# Mutating a minibinder against a Spirochaetota phosphonate transporter

The target is a phosphonate transporter from Spirochaetota, possibly a single domain of it.

Target sequence: MNFSDLDLFEKLIIASDDDLDAVNFGIIGINNQNNVVIYNKAEEEYSSYHRNSVVGKNLFLDIAPCMNNYMVALKFEERDSFDETIPYVLSFKVKPAPVQLRLIKKDGNGFVLIKKG

Starting binder sequence: SLDRLYEIVIDVVREWLRENGMEEEEDGKELLELLREAFEIFEEEFREGVDEELVIRSFFQQSVNIIRQILGEEEAREIVRRIRERLQ

Folding the sequences together gives this model.
């Protein structure tokens, strides 16, 4: 599966943990309360957080406050469905970097997908 | 204005970096580049019609986050203090 796939949400929903860990972009899955439920290997490597320390916590309040704003967190709070890619400077943990964020919410499932460059 | 805030942020950060011998260091150069990239993102948001006050506050928040992650918490607090003084 590729970062730009038009059907990426459908692929993410049926993917195994091994499938999610095989891709080269960060995958953060959140539930309808914005608590982390998926945190793949690529994102562990980028952020230096282990998934065991992240799953169950609120993404925007506890893990990545740099995304707690109108561009990211507010969309997940105010909207039930979207699939949008935006440029962003990601600044949580030790490695601020310019990225592309793909933000997806559908059917109570949310994803923040992170591609460097 | 967003432009004025960006100029102040960059001026204060450069001044701090120079005082601490970091202006020519890789981390200092990276910090300035990241702040410029964040500014460009928020400049486009403003051009696309997002409310100017919201854009300014969000750019400032992101700038503080970037400064903190590159330089550290205490360093960011001092830089923010200087920025706020210049805005008065």
């Amino acid at each position: 599966m590729n970062f730009s796939d038009l059907d990426l949400f459908e692929k993410l929903i049926i993917a195994s943990d091994d499938d999610l860990d095989a891709v080269n972009f960060g995958i953060i899955g959140i539930n309808n309360q914005n608590n982390v439920v998926i945190y793949n290997k690529a994102e562990e490597e980028y952020s230096s957080y282990h998934r065991n320390s992240v799953v169950g916590k609120n993404l925007f309040l506890d893990i990545a406050p740099c995304m707690n704003n109108y561009m990211v967190a507010l969309k997940f709070e105010e909207r039930d469905s979207f699939d949008e890619t935006i440029p962003y400077v990601l600044s949580f943990k030790v490695k601020p970097a310019p990225v592309q964020l793909r933000l997806i919410k559908k059917d109570g499932n949310g994803f923040v997908l992170i591609k460097k460059g | 204005s967003l432009d004025r805030l960006y100029e102040i942020v960059i001026d204060v950060v450069r001044e701090w970096l120079r005082e601490n011998g970091m202006e020519e260091e890789e981390d200092g150069k990276e910090l300035l580049e990241l702040l410029r990239e964040a500014f460009e993102i928020f400049e486009e948001e403003f051009r696309e019609g997002v409310d100017e006050e919201l854009v300014i506050r969000s750019f400032f928040q992101q700038s503080v986050n970037i400064i903190r992650q590159i330089l550290g918490e205490e360093e960011a607090r001092e830089i923010v203090r200087r920025i706020r003084e210049r805005l008065q």

Every structure and change in binding described here is a computed prediction, not a measurement.

## Trial 1: Ile41Arg + Val50Ile + Leu54Val

When Ile41Arg + Val50Ile + Leu54Val is introduced into the parent sequence, here the starting binder, predicted binding is greatly weakened. In the parent, Ile41 on helix 2 rests against target Met71, Pro87 and Tyr88, while loop residue Val50 and helix 3 residue Leu54 meet target Tyr70. The variant has no reliable placement, so its contacts are unknown. Arginine may bring an unwelcome charge to a nonpolar patch, though the other mutations could also contribute.

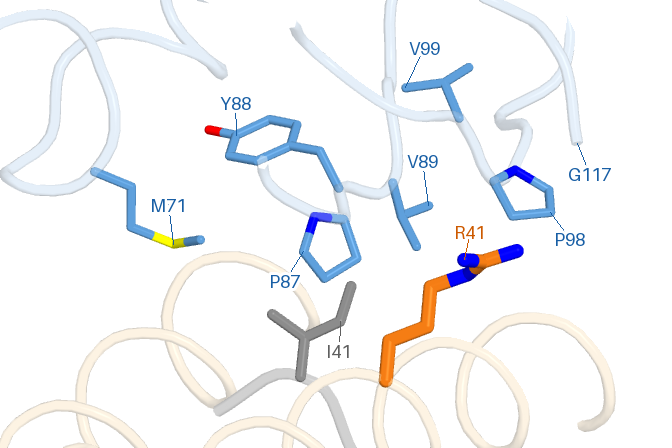
Ile41Arg near target Met71, Pro87 and Tyr88, with the old side chain gray, the new one orange and target residues blue. Throughout, dashed lines are the polar contacts of just the one model drawn; the description keeps to bonds found in a majority of the models.

## Trial 2: Glu37Met + Glu45Trp

If the binder takes on Glu37Met + Glu45Trp, its predicted engagement with the target is severely impaired. Both sites are on helix 2, where Glu37 lies against target Pro98, and Glu45 hydrogen-bonds to target Tyr70 while touching Met71. No dependable complex emerges. Tryptophan is bulky and cannot accept a hydrogen bond as glutamate does, which may explain part of the loss.

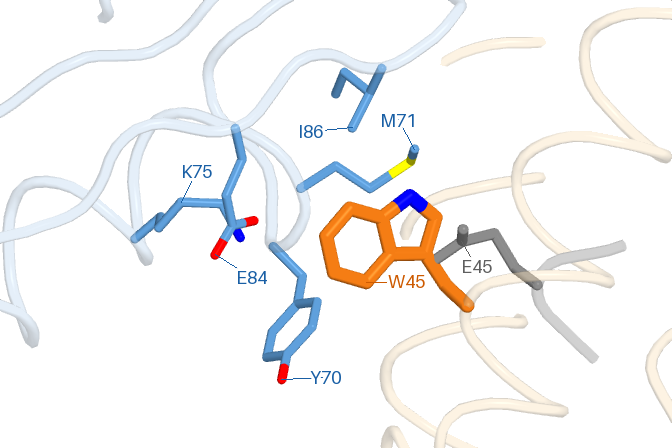
Glu45Trp beside target Tyr70 and Met71.

## Trial 3: Leu34Ser + Glu37Gln + Asn65Arg

The Leu34Ser + Glu37Gln + Asn65Arg variant is predicted to be a weaker binder than the parent. Leu34 on helix 2 covers target Pro96 and Ala97, whereas serine only grazes Pro96. Gln37 keeps the contact with target Pro98. On helix 3, Asn65 brushes target Cys66 and Ser91, while arginine settles against Pro65 and Cys66. Binder Gln69 also gains hydrogen bonds to the target backbone at Lys93 and Val94. Losing leucine's nonpolar cover plausibly outweighs these gains.

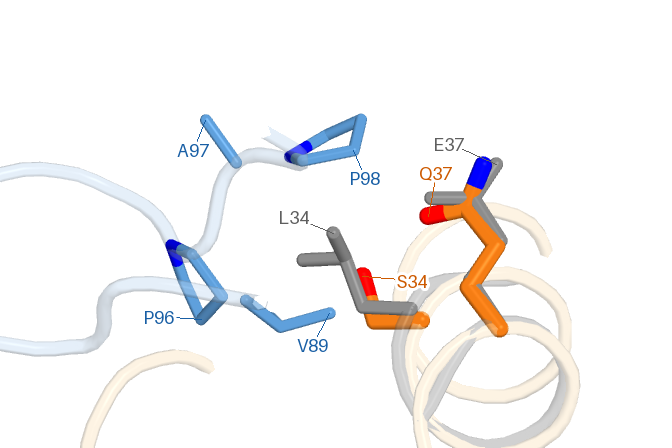
Leu34Ser and Glu37Gln alongside target Pro96, Ala97 and Pro98.

## Trial 4: Leu34Ala + Leu54Phe

When Leu34Ala + Leu54Phe is modeled, the complex is strongly destabilized, and the binder's position becomes uncertain. Alanine probably falls short of target Pro96 and Ala97, while phenylalanine may crowd the place Leu54 occupies beside target Tyr70. Either could be responsible.

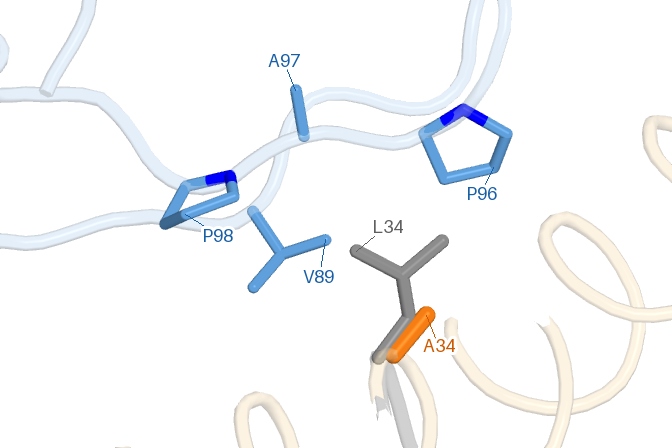
Leu34Ala near target Val89, Pro96 and Ala97.

## Trial 5: Leu34Ala + Ala38Arg

The Leu34Ala + Ala38Arg variant's predicted grip on the target is much looser than the parent's. Binder Ala38, a helical turn beyond Leu34, makes slight contact with target Val89. No trustworthy pose is found, but a long, charged arginine seems a poor match for that nonpolar neighbor, and shortening Leu34 may again cost contact.

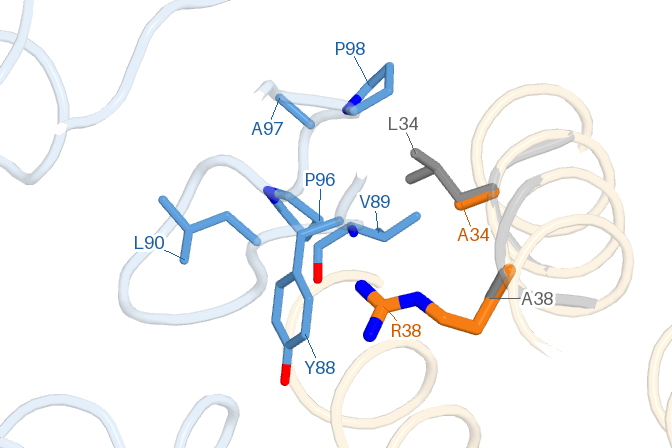
Ala38Arg and Leu34Ala, overlaid on the parent's pose, near target Val89 and Pro96.

## Trial 6: Ile41Trp + Phe42Val + Gln62Trp

Introducing Ile41Trp + Phe42Val + Gln62Trp sharply weakens predicted binding and leaves no credible docked structure. In the parent, Phe42 on helix 2 contacts target Tyr70 and Met71, and Gln62 on helix 3 hydrogen-bonds to target Tyr88 and the Cys66 backbone. Adding bulky rings while removing the one at 42 probably disrupts the fit, even though the new side chains are hydrophobic.

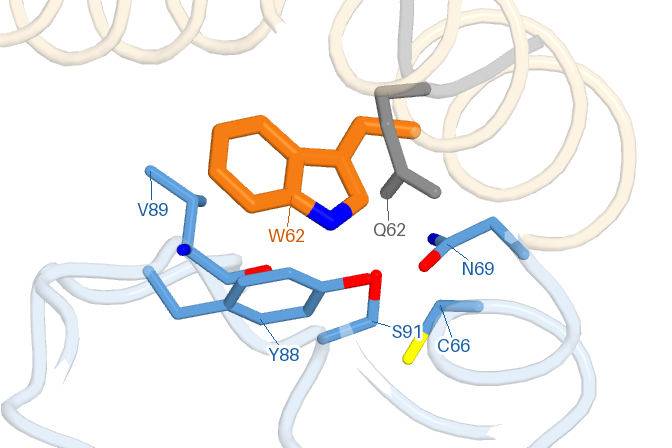
Gln62Trp among target Cys66, Tyr88 and Val89.

## Trial 7: Phe42Trp + Ser58Asp

With Phe42Trp + Ser58Asp, engagement with the target will likely be impaired. Phe42 and helix 3 residue Ser58 both touch target Tyr70 in the parent, but the variant cannot be placed with confidence. The larger ring may not fit, or aspartate may pay a penalty for shedding water beside an aromatic surface.

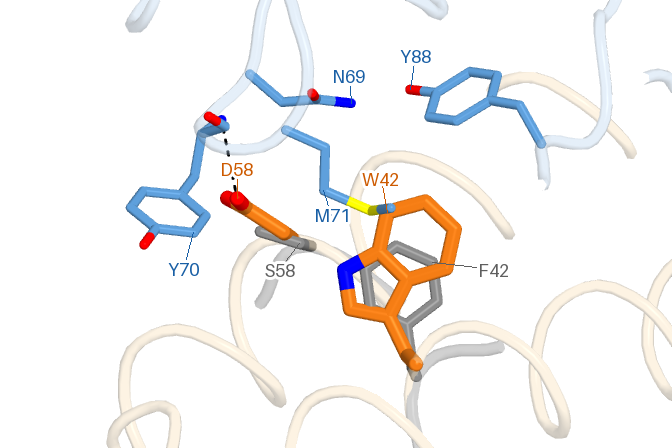
Phe42Trp and Ser58Asp around target Tyr70 and Met71.

## Trial 8: Gln62Tyr + Gln69Ala

The Gln62Tyr + Gln69Ala variant is expected to bind more weakly than the parent. Tyr62 gives up glutamine's hydrogen bonds, instead lying against target Met71, Tyr88 and Val89 and bonding to the Val89 backbone. On the same helix, Ala69 still touches target Ser91 and Pro96 but lacks Gln69's bond to the Ser91 backbone. Binder Leu34 also loses target Ala97. With gains and losses so mixed, the contacts do not identify a cause.

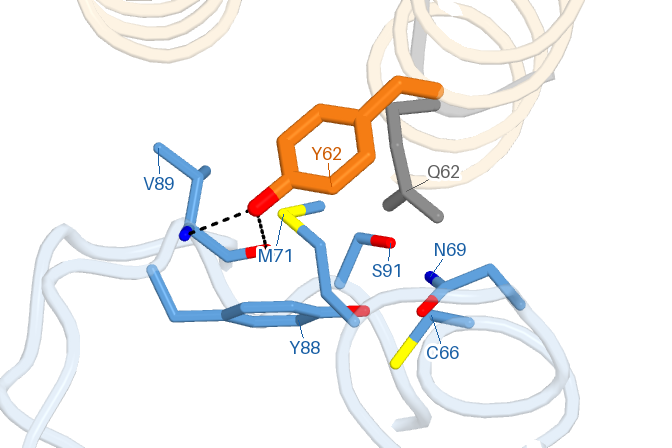
Gln62Tyr next to target Met71, Tyr88 and Val89.

## Trial 9: Leu34Tyr + Glu37Arg

Modeling Leu34Tyr + Glu37Arg gives a destabilized complex with no well-defined binding mode. The parent residues cover the target stretch from Pro96 to Pro98. Tyrosine may be too large to replace leucine there, and arginine reverses the charge at 37 without an obvious partner.

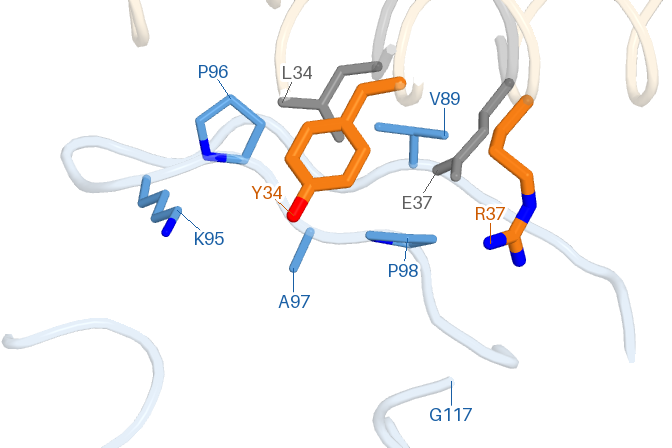
Leu34Tyr and Glu37Arg along target Lys95 to Pro98.

## Trial 10: Glu37Asp + Glu45Met + Leu54Ile

The Glu37Asp + Glu45Met + Leu54Ile variant has a far looser predicted grip, and its contacts cannot be assigned. Aspartate offers less aliphatic surface to target Pro98, methionine cannot reproduce Glu45's hydrogen bond to target Tyr70, and isoleucine changes the shape beside that ring. The result is consistent with Glu45 mattering, but does not isolate it.

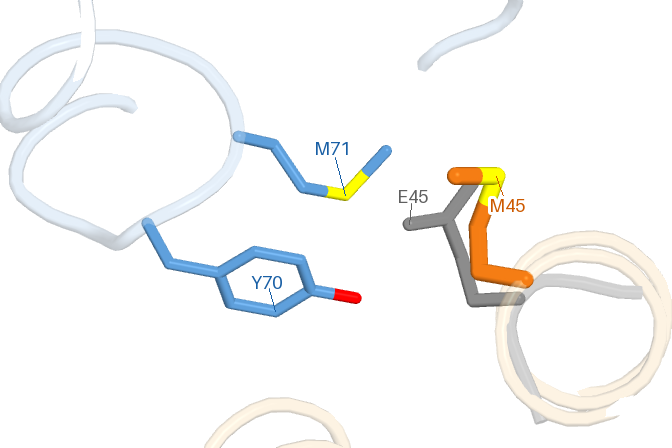
Glu45Met, overlaid on the parent's pose, beside target Tyr70 and Met71.

## Trial 11: Leu34Tyr + Glu37Lys + Val55Ala

When Leu34Tyr + Glu37Lys + Val55Ala enters the parent sequence, computed binding is greatly weakened. Val55 on helix 3 only skims target Tyr70, so it has little direct contact to lose. Without a reliable structure, suspicion falls on the large ring at 34 and positive charge at 37, a pairing shared with trial 9.

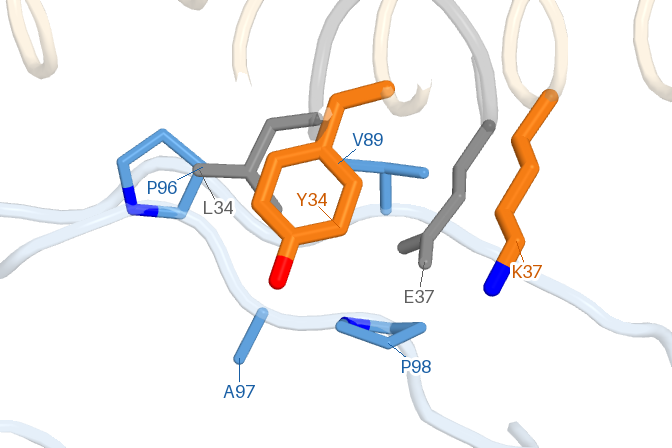
Leu34Tyr and Glu37Lys near target Val89, Pro96 and Pro98.

## Trial 12: Leu34Ala + Leu54Ile + Gln62Pro

If the binder takes on Leu34Ala + Leu54Ile + Gln62Pro, engagement will likely be severely impaired. No convincing pose results. Besides changing both leucines at the interface, this variant puts proline within helix 3. Proline lacks the backbone amide hydrogen that a helix relies on, so it may distort the face presented to the target.

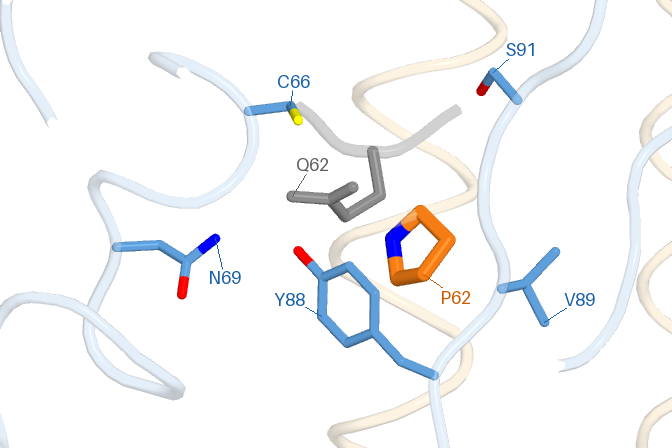
Gln62Pro near target Cys66 and Tyr88.

## Trial 13: Val50Pro + Leu54Gln

The Val50Pro + Leu54Gln variant is predicted to be a weaker binder, with an unresolved position on the target. Both original side chains give target Tyr70 nonpolar neighbors. Proline may reshape the binder's loop, while glutamine makes those surroundings more polar.

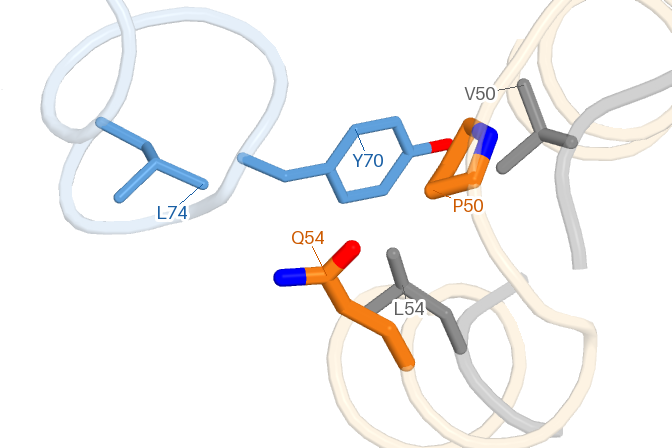
Val50Pro and Leu54Gln near target Tyr70 and Leu74.

## Trial 14: Ala38Ser + Asn65Phe

When Ala38Ser + Asn65Phe is modeled, the complex is strongly stabilized. Ser38 touches target Val89 as lightly as alanine does. Phe65 replaces asparagine's glancing contacts with a ring seated against target Pro65 and Cys66, and binder Gln69 gains a hydrogen bond to the target Lys93 backbone.

Burying this nonpolar patch is a plausible source of the gain, although neither mutation is tested alone. Arginine reaches the same patch in trial 3, so contact there does not guarantee improvement. This variant becomes the parent sequence.

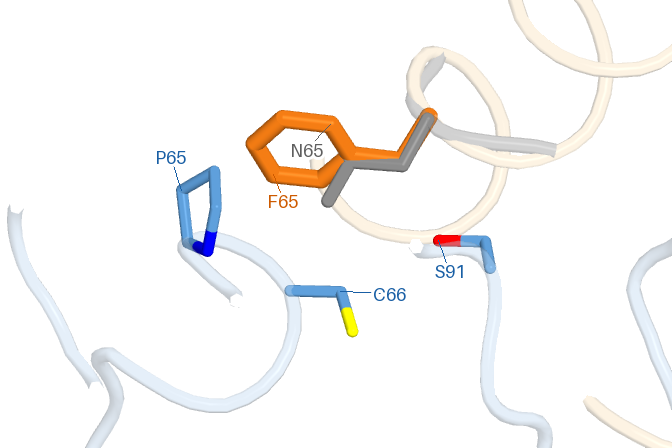
Asn65Phe beside target Pro65, Cys66 and Ser91.

## Trial 15: Glu37Met + Ile41Ser + Ile66Leu

The Glu37Met + Ile41Ser + Ile66Leu variant's predicted grip is much looser than the new parent's. Met37 retains target Pro98, and Leu66 on helix 3 adds target Pro96 to isoleucine's contact with Val89. Ser41 trades isoleucine's cover of target Pro87 and Tyr88 for a hydrogen bond to the Pro87 backbone.

Binder Ser38 and Phe42 gain contacts, but hydrogen bonds from Glu45 to target Tyr70 and from Gln62 to the target Cys66 backbone disappear. Shrinking Ile41 may remove a hydrophobic support and let the interface shift.

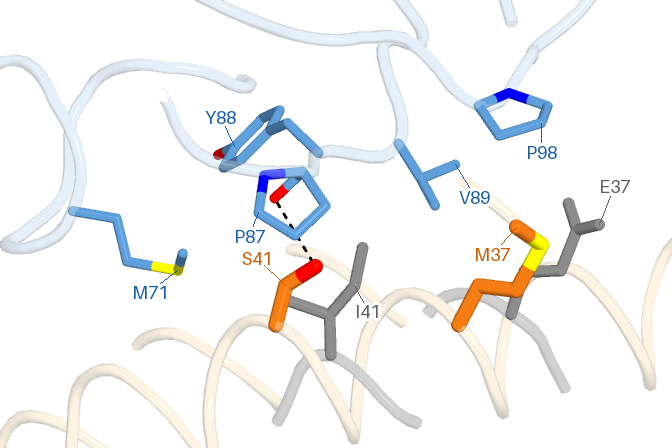
Ile41Ser and Glu37Met near target Pro87, Tyr88 and Pro98.

## Trial 16: Glu23Leu + Gln62Asn

Introducing Glu23Leu + Gln62Asn leaves predicted binding essentially unchanged. Binder position 23 lies in a loop and makes no lasting target contact with either side chain. Asn62 hydrogen-bonds to the target backbone at Val89 instead of Cys66, and binder Ser38 sits more snugly against Val89. The exchange appears roughly even, and the parent is kept.

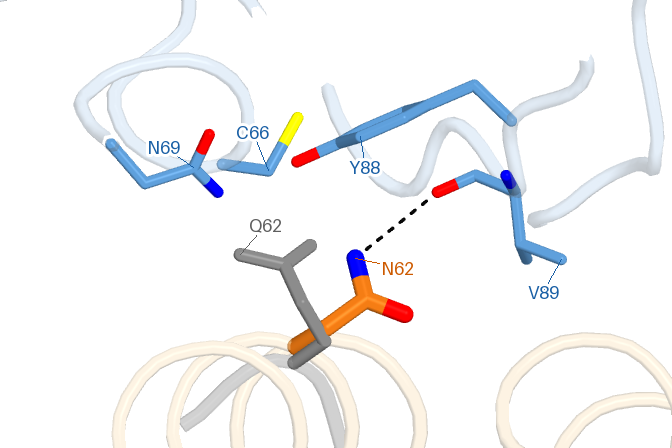
Gln62Asn near target Cys66, Tyr88 and Val89.

## Trial 17: Glu37Ile + Ser58Ala

With Glu37Ile + Ser58Ala, engagement with the target will likely be enhanced. Ile37 keeps target Pro98 and also reaches Val89, while Ala58 remains against target Tyr70. Binder Gln61 gains hydrogen bonds to target Asn69 and the Asn68 backbone. Binder Gln62 loses its bond to target Cys66 and leans on Tyr88.

Isoleucine's branched shape may suit the space between valine and proline, and alanine favors a helix more than serine does. Methionine at 37 appears only in poorer variants, so hydrophobicity alone may not suffice. Both mutations join the parent sequence.

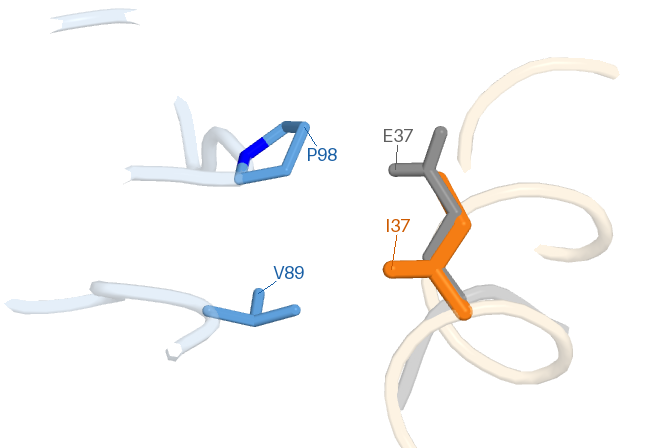
Glu37Ile with target Val89 and Pro98.

## Trial 18: Met22Leu + Gln62Asn + Gln69Gly

The Met22Leu + Gln62Asn + Gln69Gly variant is predicted to be a stronger binder than the parent. Loop position 22 has no persistent target contact before or after. Gln62 rests on target Tyr88 and bonds to the Val89 backbone, whereas Asn62 only brushes Tyr88, Val89 and Ser91. Gly69 keeps just a trace of glutamine's contact with target Pro96.

Elsewhere, binder Ala58 gains target Asn69, and binder Ile70 gains target Lys95. Smaller side chains may let helix 3 settle differently, but the contacts do not clearly explain the improvement. All three mutations are kept.

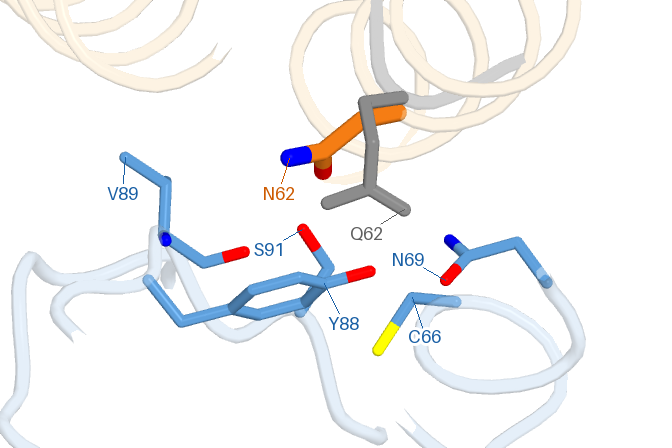
Gln62Asn near target Tyr88, Val89 and Ser91.

## The final design

The best design carries Met22Leu + Glu37Ile + Ala38Ser + Ser58Ala + Gln62Asn + Asn65Phe + Gln69Gly. It is predicted to bind far better than the starting binder, with a confidently modeled interface.

Final binder sequence: SLDRLYEIVIDVVREWLRENGLEEEEDGKELLELLRISFEIFEEEFREGVDEELVIRAFFQNSVFIIRGILGEEEAREIVRRIRERLQ

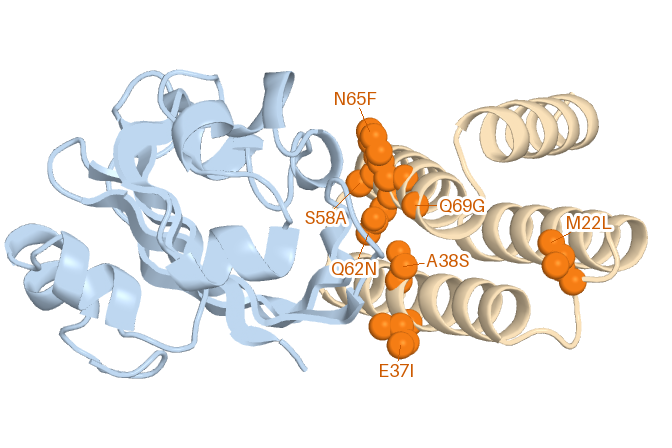
The whole final complex, with the target pale blue, the binder pale orange and side chains that differ from the start as orange spheres.

## What this target wants from a binder

The predictions favor well-fitted nonpolar side chains along binder helices 2 and 3. Leu34 and Ile70 cover target Pro96, Ile37 spans target Val89 and Pro98, and Ile66 also meets Val89. Ile41 lies against target Met71, Pro87 and Tyr88, with Phe42 also on Met71. Phe65 covers target Pro65 and Cys66, while Val50 and Ala58 flank target Tyr70.

Polar residues are favored where they have partners: binder Glu45 hydrogen-bonds to target Tyr70, Gln61 bonds to target Asn69 and the Asn68 backbone, and Glu30 forms a salt bridge with target Lys95. Small side chains suit binder positions 38 and 58, and Asn62 and Gly69 are accommodated despite making little contact.

The predictions argue against replacing Leu34, Ile41, Phe42, Glu45 or Leu54, adding charge at 38 or 58, and putting large rings or proline at 62. Because every trial combines mutations, these preferences are inferences from combinations, and none is established for a single position.